Nanobody design against a peptidase S11 family protein

The target was the peptidase S11 D-Ala-D-Ala carboxypeptidase A C-terminal domain-containing protein from Gammaproteobacteria.

Target sequence: MASAKRNGMRLISVVMGTRSEEARAQESQKLLTYGFRYFETAKVFGAGDVLQANNRVWFGKEDSVDLVLAEDVFLTFPRGARAQLESNIHVDAILEAPLTQQQELGRLLVTYKGDVLADKKLVAAHPIAEAGFFSRLWDRLVQFVMSLL

Starting nanobody (VHH), numbered sequentially rather than by an antibody scheme: QVQLQESGGGLVQAGGSLRLSCAASERTASNYDFGWFRQGPGKEREFAAAIHWNGLLKYYADSVKGRFTISRDNDKNTVYLQMNSLKPDDTAVYYCAARRRSRNGVYDSASSYDYWGQGTQVTVSS

All structures and outcomes here were predicted by a model, and none was tested by experiment.

Predicted affinity for the target after L57T: reduced. The starting nanobody served as the reference, and this change replaced a leucine in its CDR2 with the smaller, more polar threonine. Neither version could be placed on the target with confidence, so no contact explained the loss.

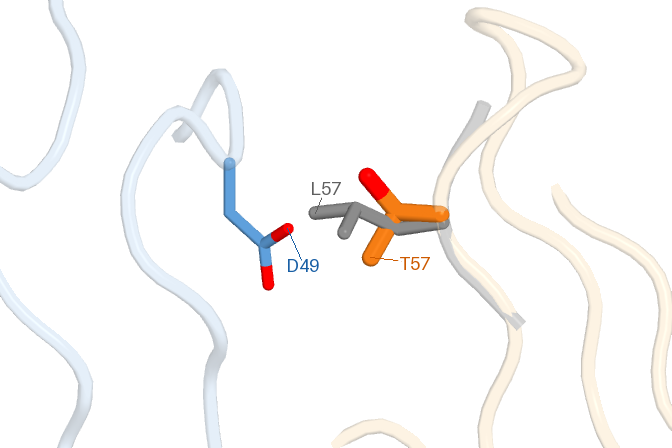
L57T near target D49, with the old binder laid onto the new pose, the old side chain in gray, the new one in orange and the target in blue. Each close-up shows one of several predicted models, with close polar atoms joined by dashes; some don't hold up in repeat predictions, and the text doesn't count them.

Basically, N54I+L57W pushed predicted binding downward. The pair added hydrophobic bulk to CDR2, but the binding mode remained uncertain, and the effects of the two changes could not be separated.

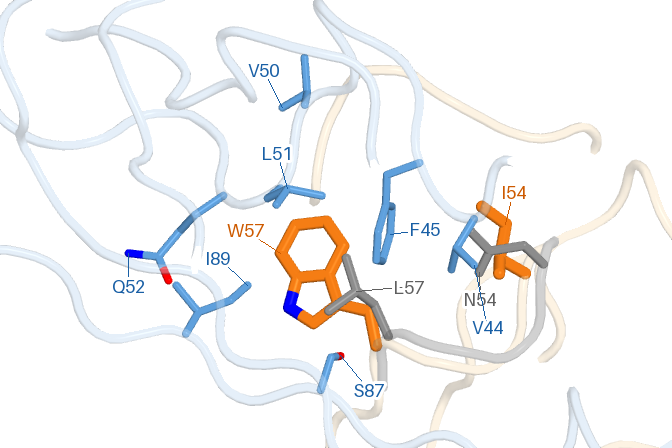
N54I+L57W with target V44, F45, L51 and I89.

Evaluated D108Y. This design was predicted to bind more weakly than the reference. Exchanging a negative charge in CDR3 for an aromatic ring did not, by itself, settle the nanobody on a site.

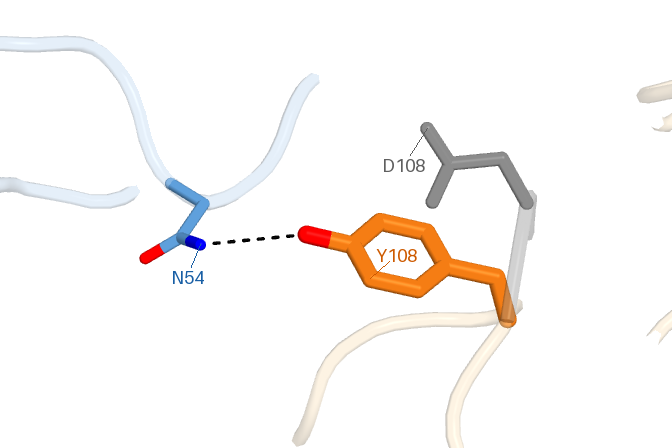
D108Y with the target's N54.

Computed affinity after L57G+R103K: lower. The first change removed a CDR2 side chain, while the second kept a positive charge in CDR3. There was no reliable interface from which to read a cause.

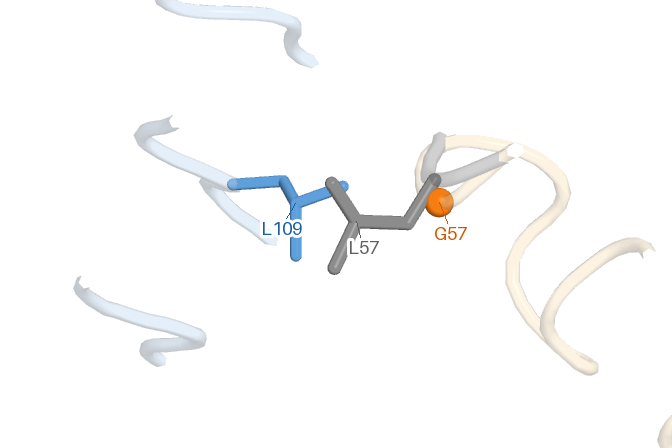
L57G near target L109, with the old binder laid onto the new pose.

In short, L56H+N104H+Y107F moved modelled binding down. CDR2 and CDR3 each received a histidine, and binder position 107 lost its hydroxyl. The placement was still too doubtful to say which change mattered.

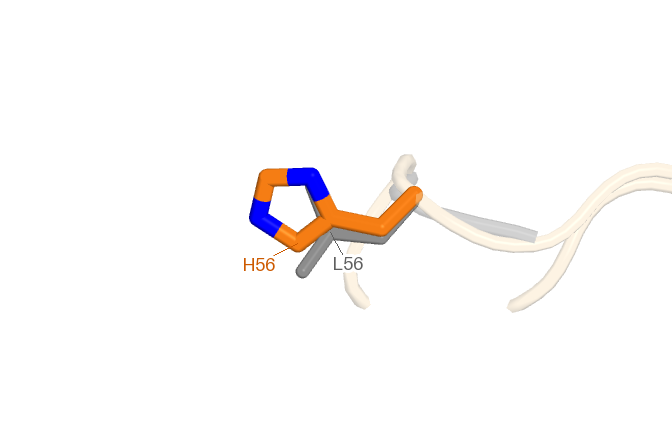
L56H, with no target residue near enough to draw.

Evaluated L56K. Binding was expected to be weaker than for the reference. A charged side chain may have suited this CDR2 position less well than leucine, although no dependable contacts were available to support that reading.

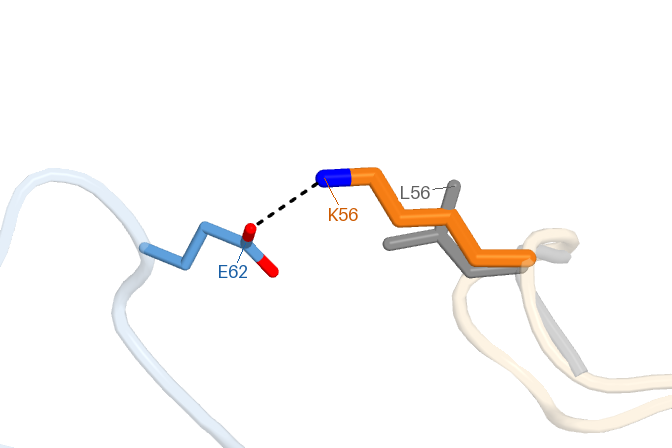
L56K near target E62, with the old binder laid onto the new pose.

Predicted affinity after L56I: about the same. Unlike the reference, this design had a well-defined position, with binder I56 resting against target V44 and L85 and its backbone hydrogen bonding to target S87. Those nonpolar neighbours suggested why an aliphatic side chain was tolerated where lysine had done poorly. With no clear gain, the starting nanobody remained the reference.

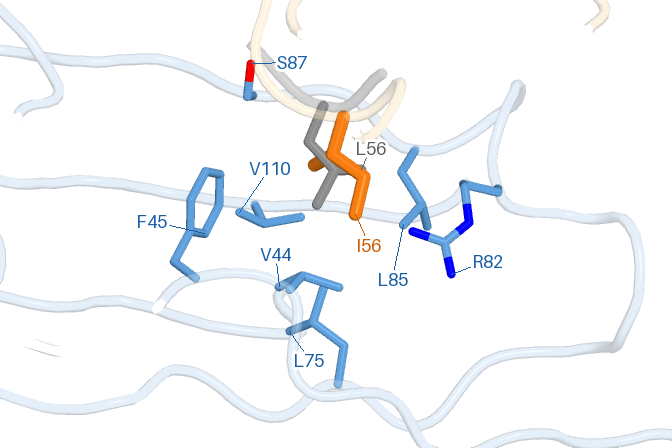
L56I among target V44, F45, L85 and S87.

Basically, W53L+L56M+L57N sent predicted binding downward. CDR2 lost a large aromatic ring and traded its leucines for a flexible methionine and a polar asparagine. The model could not place this design reliably, which left the cause open.

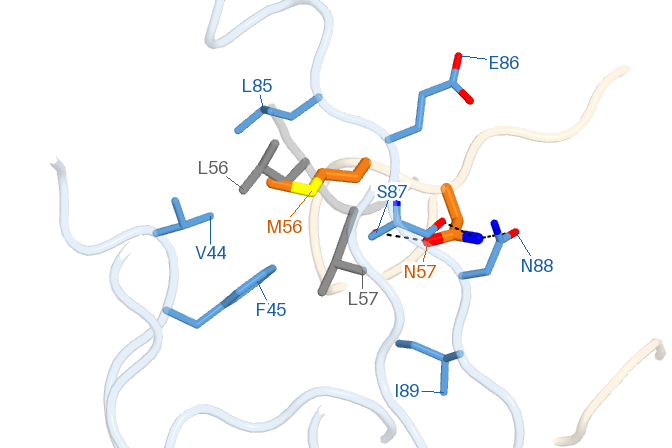
L56M+L57N with target V44, F45, L85, S87 and I89.

Evaluated N104G+G105F+D108Y. This design was predicted to bind far more strongly and became the reference. CDR3, previously without a defined site, now lay along loop residues of the target. Binder G104 and F105 made backbone-to-backbone hydrogen bonds with target A47 and V50, respectively, and the F105 backbone also bonded to target D49. Binder Y108 lay against target A53 and D66 and hydrogen bonded to D66.

Shifting the glycine by one position may have let CDR3 bend so that its backbone could pair with the target's. Tyrosine also seemed a better neighbour for target D66 than another negative aspartate. Yet D108Y alone had lowered predicted binding, so the gain could be assigned only to the combination.

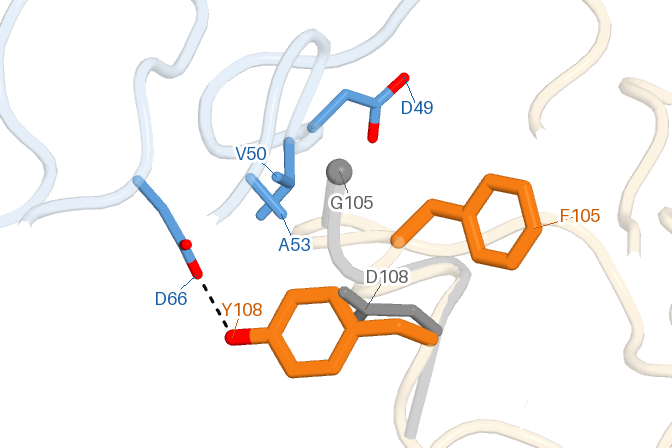
G105F+D108Y with target D49, V50, A53 and D66, the old binder laid onto the new pose.

Modelled affinity after L56I+V106M: sharply reduced. In the reference, binder L56 sat against target V44, F45 and L85 with a backbone hydrogen bond to target S87, and V106 in CDR3 leaned on target V50. The new design had no trustworthy placement. Since L56I had been neutral earlier, the longer methionine was a plausible cause, but that earlier comparison involved a different CDR3 and did not clear the isoleucine.

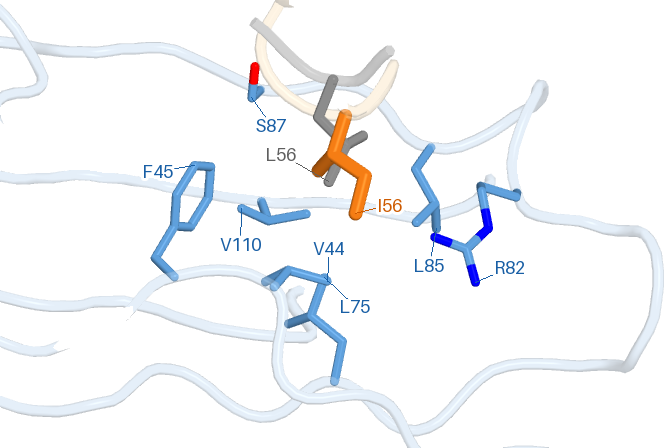
L56I with target V44, F45, L85 and S87.

Overall, R101G+G104V+Y107L drove predicted binding far down. Of these CDR3 residues, R101 had only grazed target K43, G104 had paired with the backbone of target A47, and Y107 had covered target V50 while hydrogen bonding to the backbone of target A53. Afterwards the binding mode was uncertain. Valine may have resisted a backbone shape open to glycine, and leucine had no side-chain group for hydrogen bonding, but neither change was tested alone.

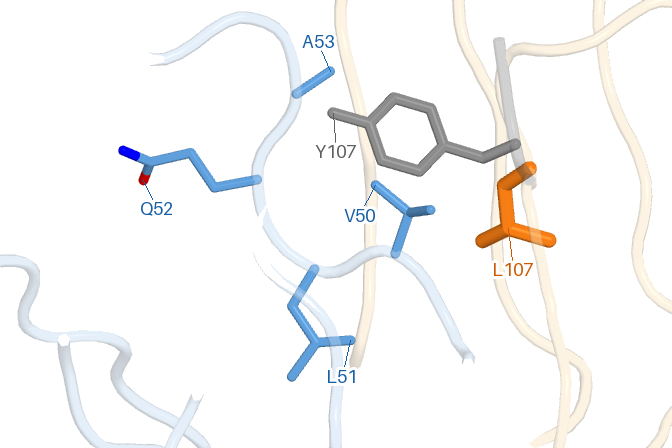
Y107L laid onto the reference pose, with target V50, L51, Q52 and A53.

Evaluated Y59H+R103S. This design was computed to bind more strongly, and both changes were carried into the new reference. In CDR2, H59 rested on target L51 as the tyrosine had. In CDR3, R103 had only brushed target A47, whereas S103 hydrogen bonded to target K43 and D72 and fitted against G46. Binder W53 also gained contact with target V44, and binder Y107 with target A53.

A small hydroxyl that can both donate and accept hydrogen bonds plausibly suited the space between a lysine and an aspartate better than a long cation. The contacts pointed toward the serine, though a contribution from the histidine could not be excluded.

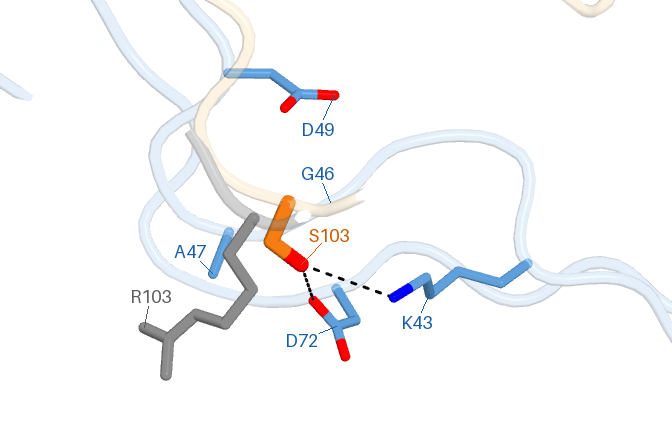
R103S with target K43, G46, A47, D49 and D72.

Expected affinity after L57T+F105Y: greatly reduced. Binder L57 had nestled among target F45, L51 and I89, and binder F105 had held target D49 and V50 through its backbone. The new design could not be placed with confidence. Threonine probably covered the hydrophobic patch less well, in line with the earlier loss from L57T alone, but the added hydroxyl at binder position 105 may also have cost something.

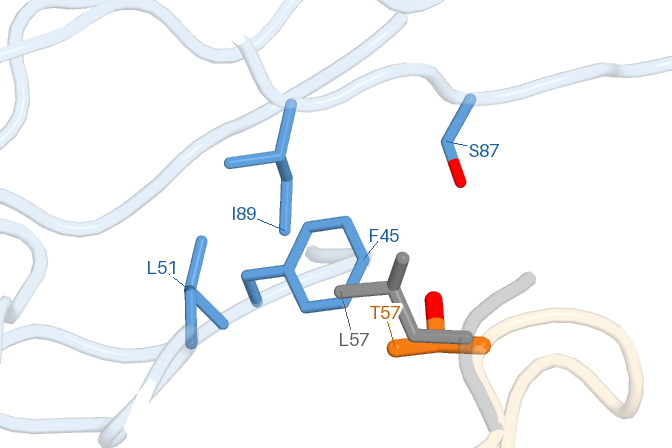
L57T laid onto the reference pose, with target F45, L51, S87 and I89.

Basically, S102F+Y108L pushed computed binding steeply downward. In CDR3, S102 had made only glancing contact with target D49, while Y108 had lain against target A53 and D66 and hydrogen bonded to the latter. No clear pose survived. Leucine could not supply that bond, and phenylalanine might have crowded the loop, so either change could have been responsible.

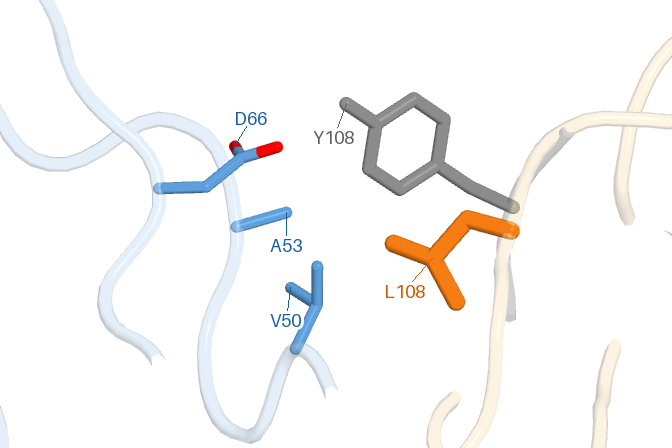
Y108L laid onto the reference pose, with target V50, A53 and D66.

Evaluated L57D. This design was predicted to bind far more weakly than the reference. A single change was enough to lose the defined binding mode. In the reference pose, aspartate would have put a negative charge against target F45, L51 and I89, where it would probably shed water without gaining a polar partner. Designs with threonine, glycine, asparagine or tryptophan here had also fared worse, mostly alongside other changes, suggesting that leucine's size and shape mattered as well as its hydrophobicity.

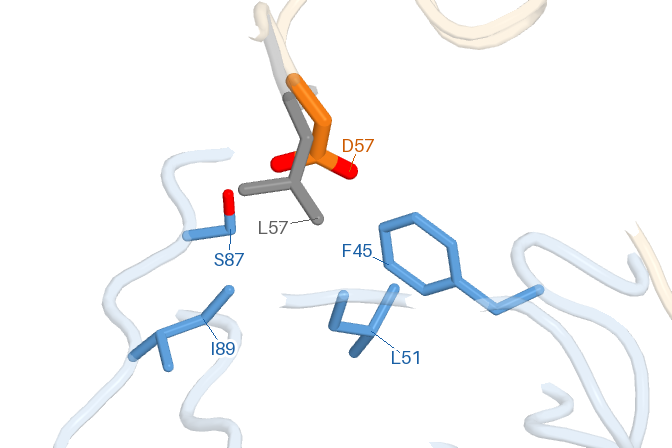
L57D laid onto the reference pose, with target F45, L51, S87 and I89.

Predicted affinity after N54L: improved. This design became the reference. In CDR2, N54 had hydrogen bonded to the backbone of target V44, and L54 instead pressed against target V44 and R82. Binder H52 gained both packing on target V44 and a hydrogen bond to its backbone, and binder W53 reached target A42. Binder R101 also no longer sat close to the like-charged target R82. The leucine probably helped because it added nonpolar contact while a neighbour kept the target backbone supplied with a hydrogen bond. The earlier N54I had come with L57W and the original CDR3, so it said little against a hydrophobic residue here.

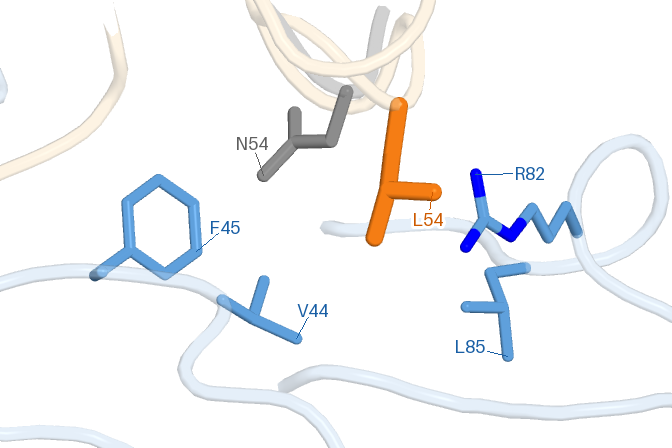
N54L with target V44, F45, R82 and L85.

In short, N31W+G104V+Y107V took modelled binding far lower. N31 in CDR1 had only skimmed target R82. Binder G104 had made backbone hydrogen bonds to target A47 and D49, and binder Y107 had engaged target V50 and the backbone of A53. The new design had no reliable position. Both designs that combined G104V with loss of Y107 had thus suffered large predicted losses, which implicated this part of CDR3 without separating the two positions or clearing the bulky tryptophan.

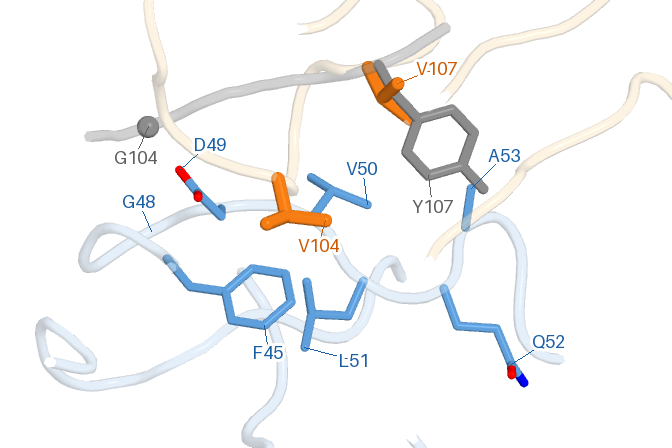
G104V+Y107V laid onto the reference pose, with target G48, D49, V50 and A53.

The best design overall carried N54L+Y59H+R103S+N104G+G105F+D108Y. It was predicted to bind far more strongly than the starting nanobody, with a confidently modelled interface.

Final sequence: QVQLQESGGGLVQAGGSLRLSCAASERTASNYDFGWFRQGPGKEREFAAAIHWLGLLKHYADSVKGRFTISRDNDKNTVYLQMNSLKPDDTAVYYCAARRRSSGFVYYSASSYDYWGQGTQVTVSS

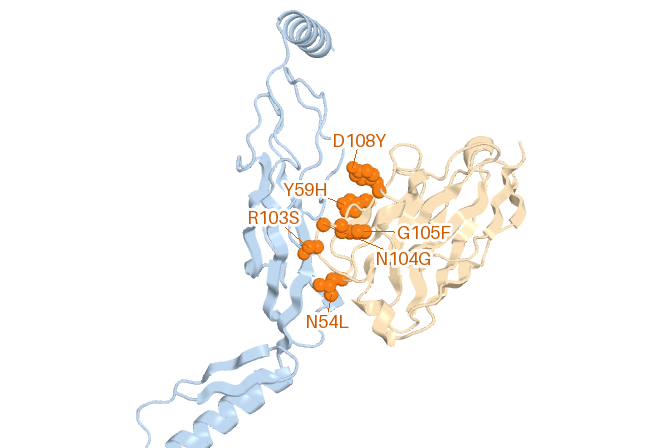
The final complex, with the target in pale blue, the binder in pale orange and the side chains that differ from the start as orange spheres.

The predictions favored a binder that engaged this target with two loops of different character. CDR2 supplied mostly hydrophobic contact: L54 on target V44 and R82, L56 on target F45 and L85 through S87, and L57 on target F45, L51 and I89. Beside these leucines, binder H52 and W53 combined ring packing with hydrogen bonds to the backbone of target V44.

In CDR3, they favored a close fit to the target's loop residues. That meant a small hydrogen-bonding side chain at 103 for target K43 and D72, followed by glycine and phenylalanine at 104 and 105, whose backbones bonded to target A47, D49 and V50. Binder V106 and Y107 covered target V50, and the tyrosines at 107 and 108 hydrogen bonded to the target's A53 backbone and D66, respectively.

The clearest thing to avoid was a charged or small polar residue at binder position 57, and lysine at 56 was also disfavored. With less certainty, because the changes came in groups, the predictions argued against a branched residue at 104, a longer one at 106, and aliphatic replacements for the tyrosines at 107 and 108.